Sequence variants of a minibinder against a putative TetR-family regulator

The target is a putative TetR-family transcriptional regulator from Alphaproteobacteria: MPRKPSHTPESLADSALAQFWYGGYEATSMDTLVKKTGVSRHGIYTDYGSKRSLYLACFPRYHEHVVAPVLNPVFSSHDGLPAITAYFGRLIEMAEGIGLPGPGCFVANAATETAPHDPDVARKVSEHNTKLENAFTMALQREKKSQLPLAHRKALARIIAMFSAALWTSSRSTDNPETLRQHTAVFLDMLENRVK

The starting design is a minibinder of 80 residues: VTKEDVLRIAGPIGRFLARLVIELAEHKREHDPEFQALSPEEQAAVDQSSIEFALMLLARRGVSPEKLARLRDAYRELLA

Modelled complex:
């Protein structure tokens, strides 16, 4: 009789996320996944069907563990620019907690490595970027005295999301969190001058 | 178990991530309607998932298994 599984599909995806995040998709073999997750090749295929499907399942896990905790306070805030400032503070704290130099952003890494050749990954990347842009657009809309039209606020929200990804990517090659804070402070000053 | 106890156990390497986990858990309780609507059992499962993911990141930073076990117990008590 089969024994009860020692994992859940979610715990398997969480372990696989850690491996894909640090090691990349192509460089992570099924043998590596078996070793690092503690789940047999058969168990991985039973739960997800393929390495590719397991990788795709990592995107909602990354959102839950990393993205939502940093981003969701922007949605729930009543503040405009201060909410965006707080977002970057939390992002830098997350990067420090993970360790510097770190693995960067899982989604930004995927945008470079796999999305150009996999439309399902490209869709996951696009969905992620849209969530960021929506949060920052909402925050910019809370700046009621700003004279910027909505189209310009949406363009700025896209730039904020791009800077967020660039800051994560920077974290792959710096051991000094103060560098991240200094670049962020300059960016936020420029943003404030544009909005006010 | 207090927040300061968890941070003390985490030490210099683990302090930032330990604080972040605690602050995010507090935020969910105060400000996340989806989390607030969960049953106590479902909330505990979300907390457990967040704790285990954080411990996995700390293991990659070289935190010892003994310290990870102490952190796991402390997080569970703090967030219970």
């Amino acid at each position: 009789m089969p024994r009860k599984p020692s994992h859940t599909p979610e715990s398997l995806a969480d372990s696989a996320l850690a491996q894909f995040w640090y090691g990349g998709y192509e460089a992570t073999s099924m043998d590596t996944l078996v070793k690092k997750t503690g789940v047999s090749r058969h168990g991985i295929y039973t739960d997800y069907g393929s390495k590719r499907s397991l990788y795709l399942a990592c995107f909602p896990r990354y959102h839950e563990h990393v993205v939502a905790p940093v981003l969701n306070p922007v949605f729930s805030s009543h503040d405009g620019l201060p909410a965006i400032t707080a977002y970057f503070g939390r992002l830098i704290e997350m990067a420090e907690g993970i360790g510097l130099p770190g693995p960067g952003c899982f989604v930004a890494n995927a945008a470079t490595e796999t999305a150009p050749h996999d439309p399902d990954v490209a869709r996951k990347v696009s969905e992620h970027n849209t969530k960021l842009e929506n949060a920052f657009t909402m925050a910019l809309q809370r700046e009621k005295k700003s004279q910027l039209p909505l189209a310009h606020r949406k363009a700025l929200a896209r730039i904020i999301a791009m800077f967020s990804a660039a800051l994560w990517t920077s974290s792959r090659s710096t051991d000094n969190p103060e560098t991240l804070r200094q670049h962020t402070a300059v960016f936020l000053d420029m943003l404030e001058n544009r909005v006010k | 178990v207090t927040k300061e106890d968890v941070l003390r156990i985490a030490g210099p390497i683990g302090r930032f991530l330990a604080r972040l986990v605690i602050e995010l858990a507090e935020h969910k309780r105060e400000h996340d309607p989806e989390f607030q609507a969960l049953s106590p059992e479902e909330q505990a499962a979300v907390d457990q998932s967040s704790i285990e993911f954080a411990l996995m990141l700390l293991a990659r930073r070289g935190v010892s298994p003994e310290k990870l076990a102490r952190l796991r117990d402390a997080y569970r008590e703090l967030l219970a």

The site is almost entirely helical and draws on three stretches of the target, roughly D14 to Y22, R61 to S76 and R90 to G99. The binder faces it with helices 2 and 4. All structures and binding outcomes described here come from computation, and none is measured. Each step mutates the parent, meaning the best design so far, and is compared with it.

Step 1. What happens when R61V puts a short, branched side chain in place of an arginine on binder helix 4?

Result: The mutation is predicted to destabilize the complex greatly, and the starting design remains the parent. Binder R61 lies against target I98 and G99, whereas valine only grazes I98. Binder H27 also loses its contact with target P73. Valine probably lacks the reach to cover this spot, where a target helix ends in a loop.

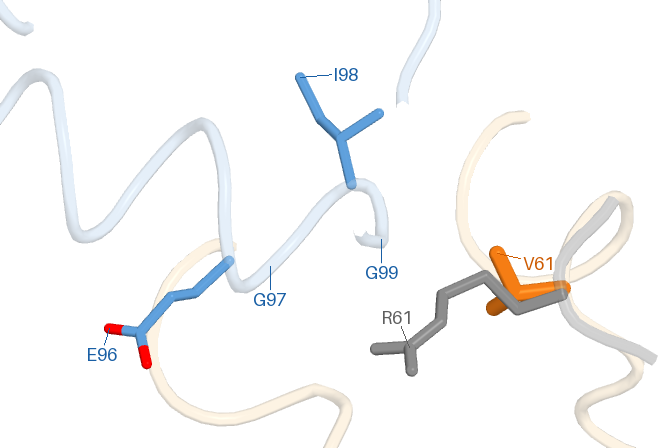
R61V is shown near target E96, G97, I98 and G99, with the old side chain in gray, the new one in orange and target residues in blue. Here and below, any dashes link polar atoms that lie close in one sampled model; the text follows the consensus of the predictions, so the two can differ.

Step 2. How does F53W, which enlarges an aromatic side chain on binder helix 4, compare with the parent?

Result: It comes out far behind in the prediction. Binder F53 nestles among target D14, L17, W21 and H65, bridging two stretches of the site. The tryptophan variant cannot be placed reliably on the target, so its contacts are unknown. One plausible reading is that the space suits a single ring and cannot take a fused pair.

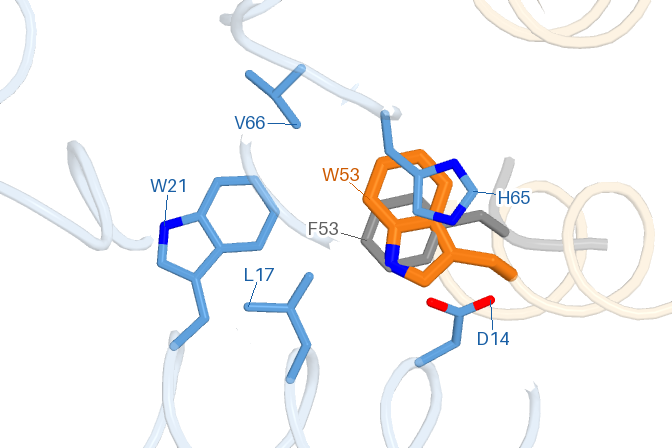
F53W is shown with target D14, L17, W21, H65 and V66.

Step 3. R60M trades an arginine on binder helix 4 for a flexible, uncharged side chain. What is the effect?

Result: The change is expected to reduce affinity sharply. Binder R60 forms a hydrogen bond with target Q19 and rests against Y22. Methionine keeps Y22 and adds target A18, but gives up the hydrogen bond. The polar tip of arginine seems to be worth more than the added nonpolar contact, even though binder R61 gains a hydrogen bond to the backbone of target G97.

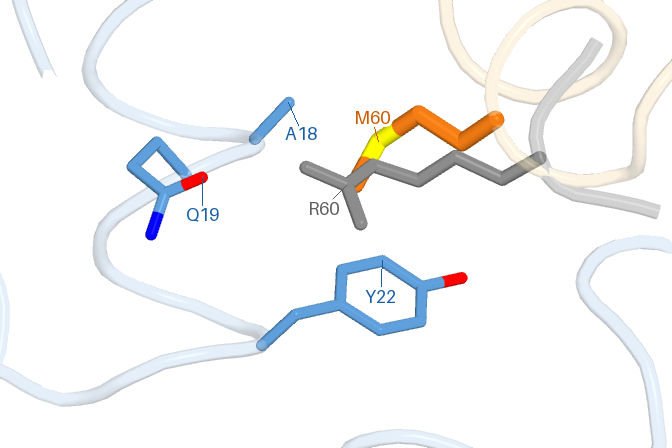
R60M appears beside target A18, Q19 and Y22.

Step 4. What follows from combining H27M on binder helix 2 with R60F on helix 4?

Result: This variant is predicted to bind far worse. Binder M27 touches target P73 just as histidine does. Binder F60 meets target A18 and Y22 but cannot hydrogen bond to Q19, while binder R61 leaves target I98 and bonds to the G97 backbone. The resemblance to R60M casts suspicion on position 60, although a cost from H27M cannot be excluded.

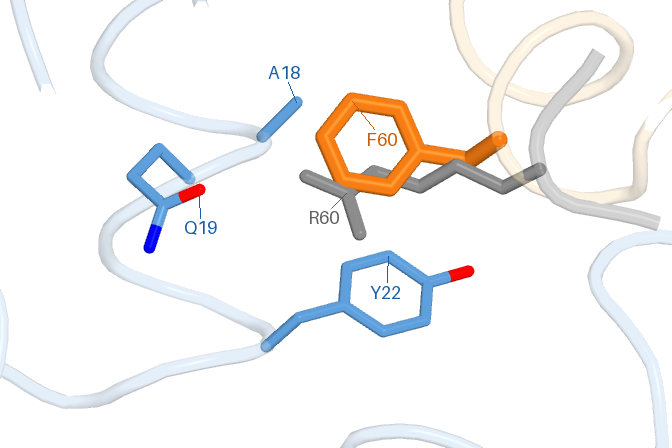
R60F is drawn with target A18, Q19 and Y22.

Step 5. How does the binder fare with R19E, a charge reversal on helix 2, together with F53A on helix 4?

Result: The pair is expected to make a weaker binder, and it docks differently. Binder R19 only brushes target E93 in the parent, but E19 sits against target S15 and A18, with a hydrogen bond to S15. Binder A53 leaves the phenylalanine's pocket and lies at the fringe of target E96 and G97. Losing the ring may free the binder to shift, though the two effects are not separated here.

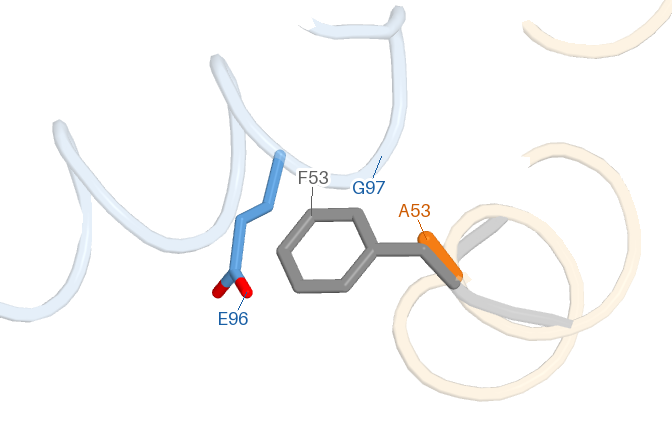
F53A is shown near target E96 and G97, with the old binder laid onto the new pose.

Step 6. L17S and R19A shorten two side chains on binder helix 2. Where does that leave the design?

Result: It comes out behind in the prediction. In the parent, binder L17 covers target G97 and binder R19 lightly touches target E93. Neither replacement holds a lasting contact, and binder H27 loses target P73. Glycine leaves backbone exposed for a leucine to lie against, so L17S may be costly, but either mutation could be responsible.

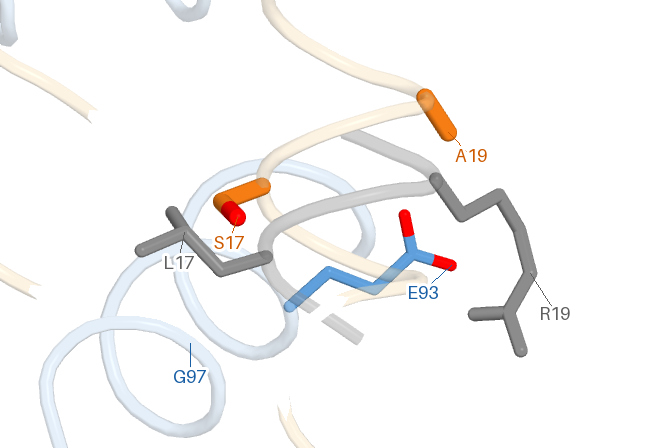
L17S and R19A are shown with target E93 and G97.

Step 7. What does M56Q do by placing an amide of similar length on binder helix 4?

Result: It is predicted to destabilize the complex. Binder M56 spans target S15 and A18, while glutamine keeps only S15. A polar amide is probably a poorer partner than methionine for the methyl group of alanine.

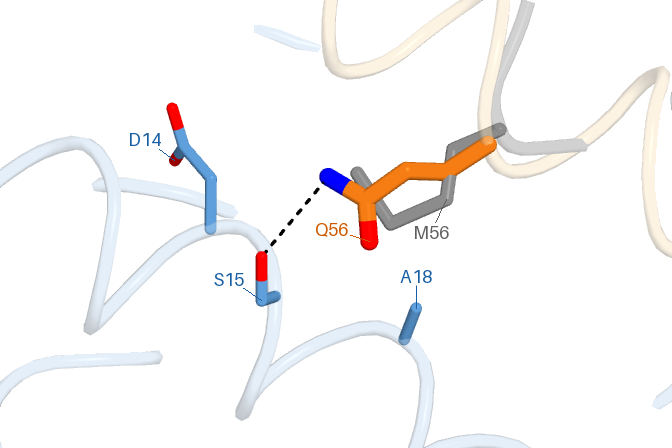
M56Q appears next to target D14, S15 and A18.

Step 8. S49K adds a positive charge to binder helix 4 while R60Q removes one. How does the exchange turn out?

Result: The variant is expected to be a much weaker binder. In the parent, binder S49 hydrogen bonds to target R61, and binder R60 engages target Q19 and Y22. No dependable arrangement emerges for the variant. Lysine might repel the target arginine and glutamine might fall short of Q19, but both ideas are inferences from the parent.

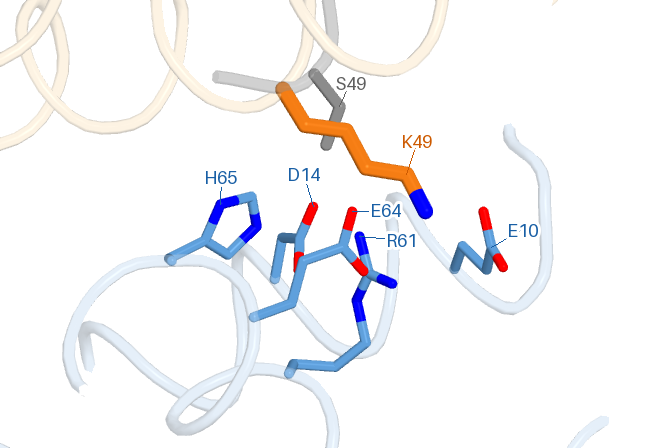
S49K is shown with target E10, D14, R61, E64 and H65, with the variant laid onto the earlier design's pose.

Step 9. What is the outcome of F53T, which puts a small polar residue on binder helix 4?

Result: The design is predicted to bind much worse. It adopts another pose, with T53 against target E96 and G97, away from the pocket of target D14, L17, W21 and H65. Since this single mutation is enough to move the binder, the phenylalanine ring likely anchors its orientation.

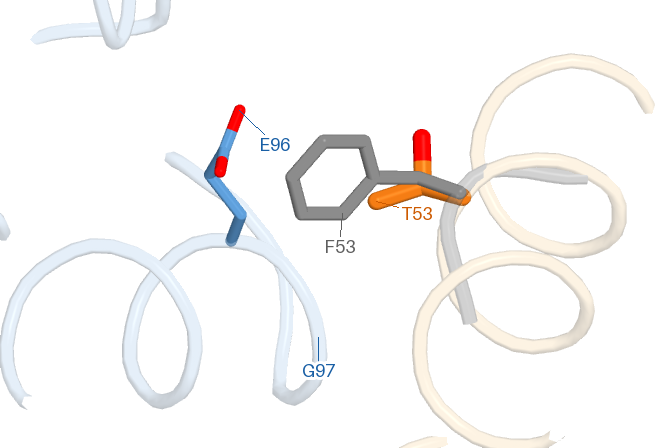
F53T is drawn near target E96 and G97, with the old binder superimposed on the new pose.

Step 10. How does a short, neutral amide perform on binder helix 4 in R60N?

Result: This mutation is expected to reduce affinity. Asparagine loses the hydrogen bond to target Q19 and scarcely reaches Y22, and binder M56 slips off target A18. Polarity alone seems insufficient without arginine's length. The contacts do not explain why the penalty is smaller than for methionine.

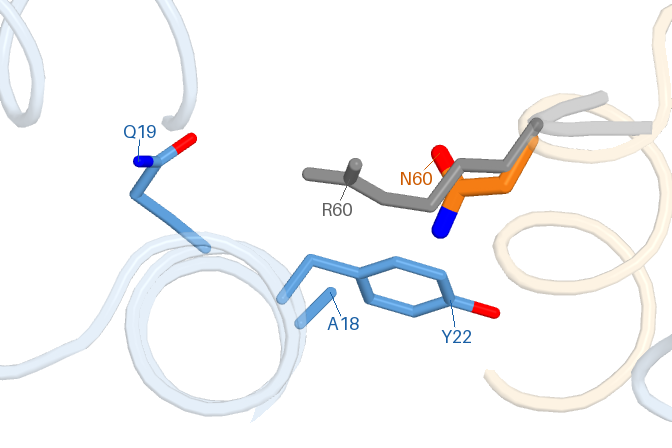
R60N is shown beside target A18, Q19 and Y22.

Step 11. What happens when S49R replaces a small hydroxyl side chain on binder helix 4 with a long, charged one?

Result: The variant falls behind in the prediction, so the starting design is still the parent. The serine's hydrogen bond to target R61 disappears. Binder R49 reaches target E10 but brings its positive charge close to target R61. The lost bond and likely repulsion appear to outweigh a new hydrogen bond from binder R61 to the backbone of target G97.

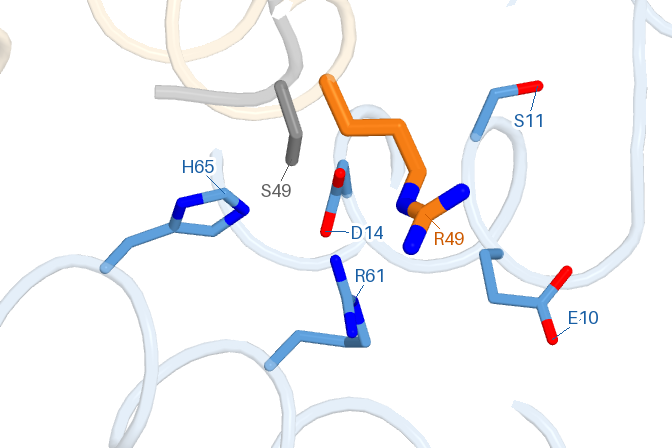
S49R appears among target E10, S11, D14, R61 and H65.

Step 12. L20G removes a side chain from binder helix 2. How does the complex respond?

Result: The mutation is predicted to stabilize the complex, and this variant becomes the parent. Binder L20 lies against target E93 and M94, whereas glycine only skims target P69. Binder R61 gains a hydrogen bond to the backbone of target G97, and binder H27 loses target P73. The contacts do not readily explain the gain, especially as glycine usually weakens a helix. Removing bulk may let the binder settle a little differently.

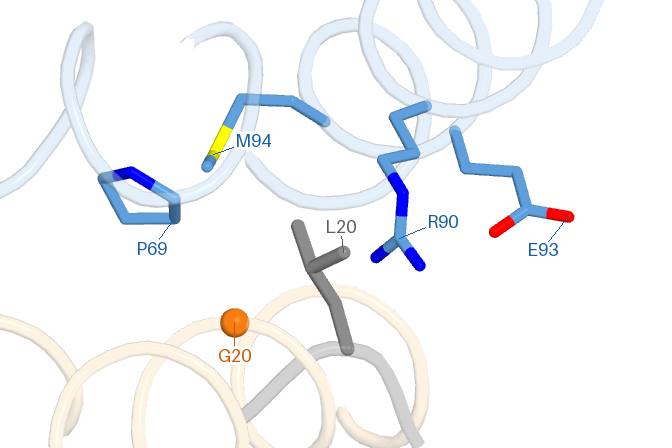
L20G is shown with target P69, R90, E93 and M94.

Step 13. With G20 carried forward, what does the aromatic ring of M56F do on binder helix 4?

Result: It is expected to reduce affinity greatly, and the parent stands. Binder F56 keeps target A18 but trades S15 for Y22. Nearby, binder S49 gains a hydrogen bond to target D14, and binder L57 meets target Y22. On helix 2, however, binder R19 loses a salt bridge with target E93, and binder H27 and H31 part from target N72 and S76, respectively. The rigid ring may tilt the binder toward one helix at the other's expense.

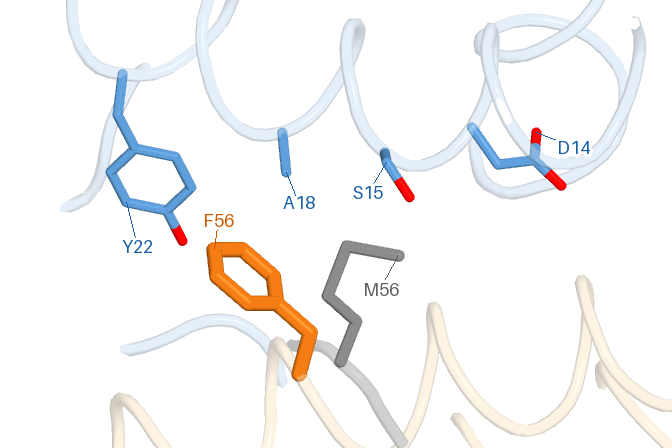
M56F is drawn beside target D14, S15, A18 and Y22.

Step 14. How does E23D on binder helix 2, paired with R61L on helix 4, compare with the parent?

Result: The pair comes out far behind in the prediction and is not kept. In the parent, binder E23 has only a glancing contact with target R90, while binder R61 hydrogen bonds to the backbone of target E96 and G97 and rests on G99. The variant has no trustworthy placement. Arginine suits the free carbonyl groups at a helix end, and leucine cannot bond to them. That would fit the R61V outcome, though E23D may contribute.

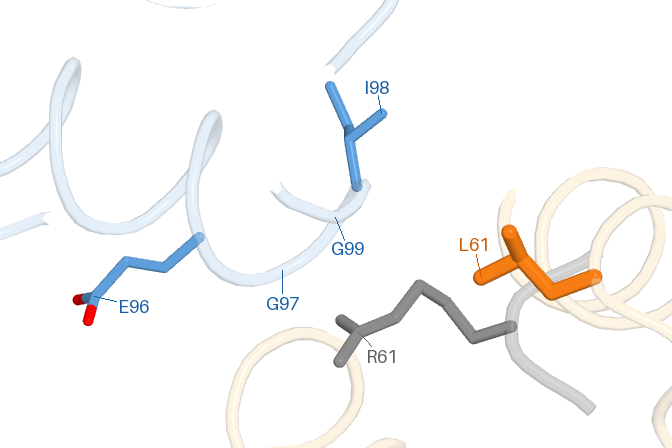
R61L is shown with target E96, G97, I98 and G99.

Step 15. What comes of L24F, which exchanges an aliphatic side chain for an aromatic one on binder helix 2?

Result: The variant is predicted to bind far better and becomes the parent, carrying G20 and F24. Both leucine and phenylalanine sit on target A68 and P69, and binder H27 now regains target P73. With the partners of position 24 unchanged, the gain may come from fit: a broad, flat ring can cover small nonpolar residues such as alanine and proline more fully.

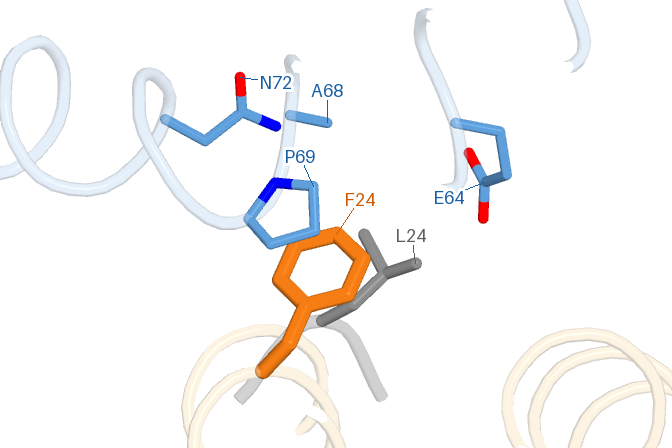
L24F appears with target E64, A68, P69 and N72.

Step 16. F16K introduces a positive charge on binder helix 2, and G20L returns leucine one turn away. What is their joint effect?

Result: Together they are expected to enhance affinity, and both are kept. Binder K16 lies along target E93 and E96, as phenylalanine does in the parent. Binder G20 has no persistent partner there, while L20 reaches target R90, E93 and M94. Lysine plausibly suits the two acidic residues, although no salt bridge from it is seen, and leucine adds packing. Neither can be credited alone, particularly since removing the same leucine is favored in step 12.

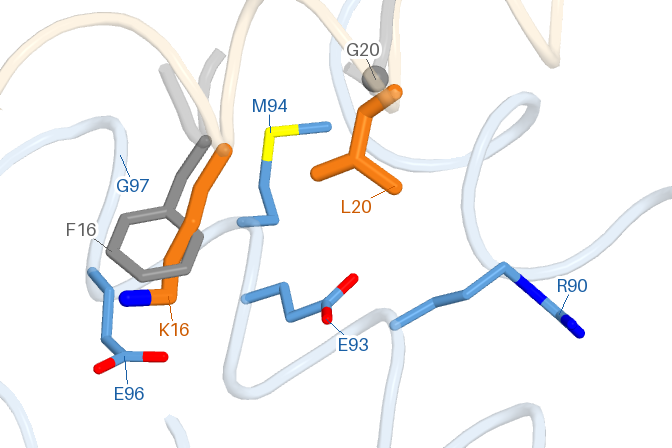
F16K and G20L are shown with target R90, E93, M94, E96 and G97.

The best design overall is the one from step 16: VTKEDVLRIAGPIGRKLARLVIEFAEHKREHDPEFQALSPEEQAAVDQSSIEFALMLLARRGVSPEKLARLRDAYRELLA

It differs from the start only by F16K and L24F, because position 20 is leucine again. It is expected to be a much stronger binder than the starting design, and its interface is modelled with confidence.

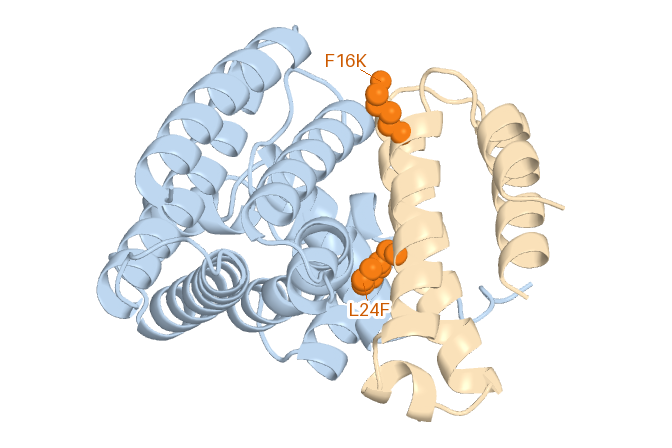
The whole final complex is shown with the target in pale blue, the binder in pale orange and the side chains that differ from the start, K16 and F24, as orange spheres.

On binder helix 4, the predictions favor phenylalanine at 53, seated among target D14, L17, W21 and H65, and a flexible methionine at 56 beside target S15. They also favor arginine at both 60 and 61, the first against target Y22 and the second bonded to the backbone of target E96 and G97. The bond from binder R60 to target Q19 is absent from the final model, so it may be only part of that arginine's value. At binder position 49, serine is preferred to a positive charge near target R61.

On binder helix 2, the clearest predicted gain is phenylalanine at 24, over target E64, A68 and P69. Lysine at 16 and leucine at 20 are favored as a pair around target E93. The final model also has binder L17 on target G97, salt bridges from binder R19 and K28 to target E93 and E64, respectively, and binder H27 and H31 at target S76, though none of these is tested alone. The predictions argue against shrinking or enlarging binder F53, giving position 56 an amide or a ring, and replacing binder R60 or R61 with a neutral side chain.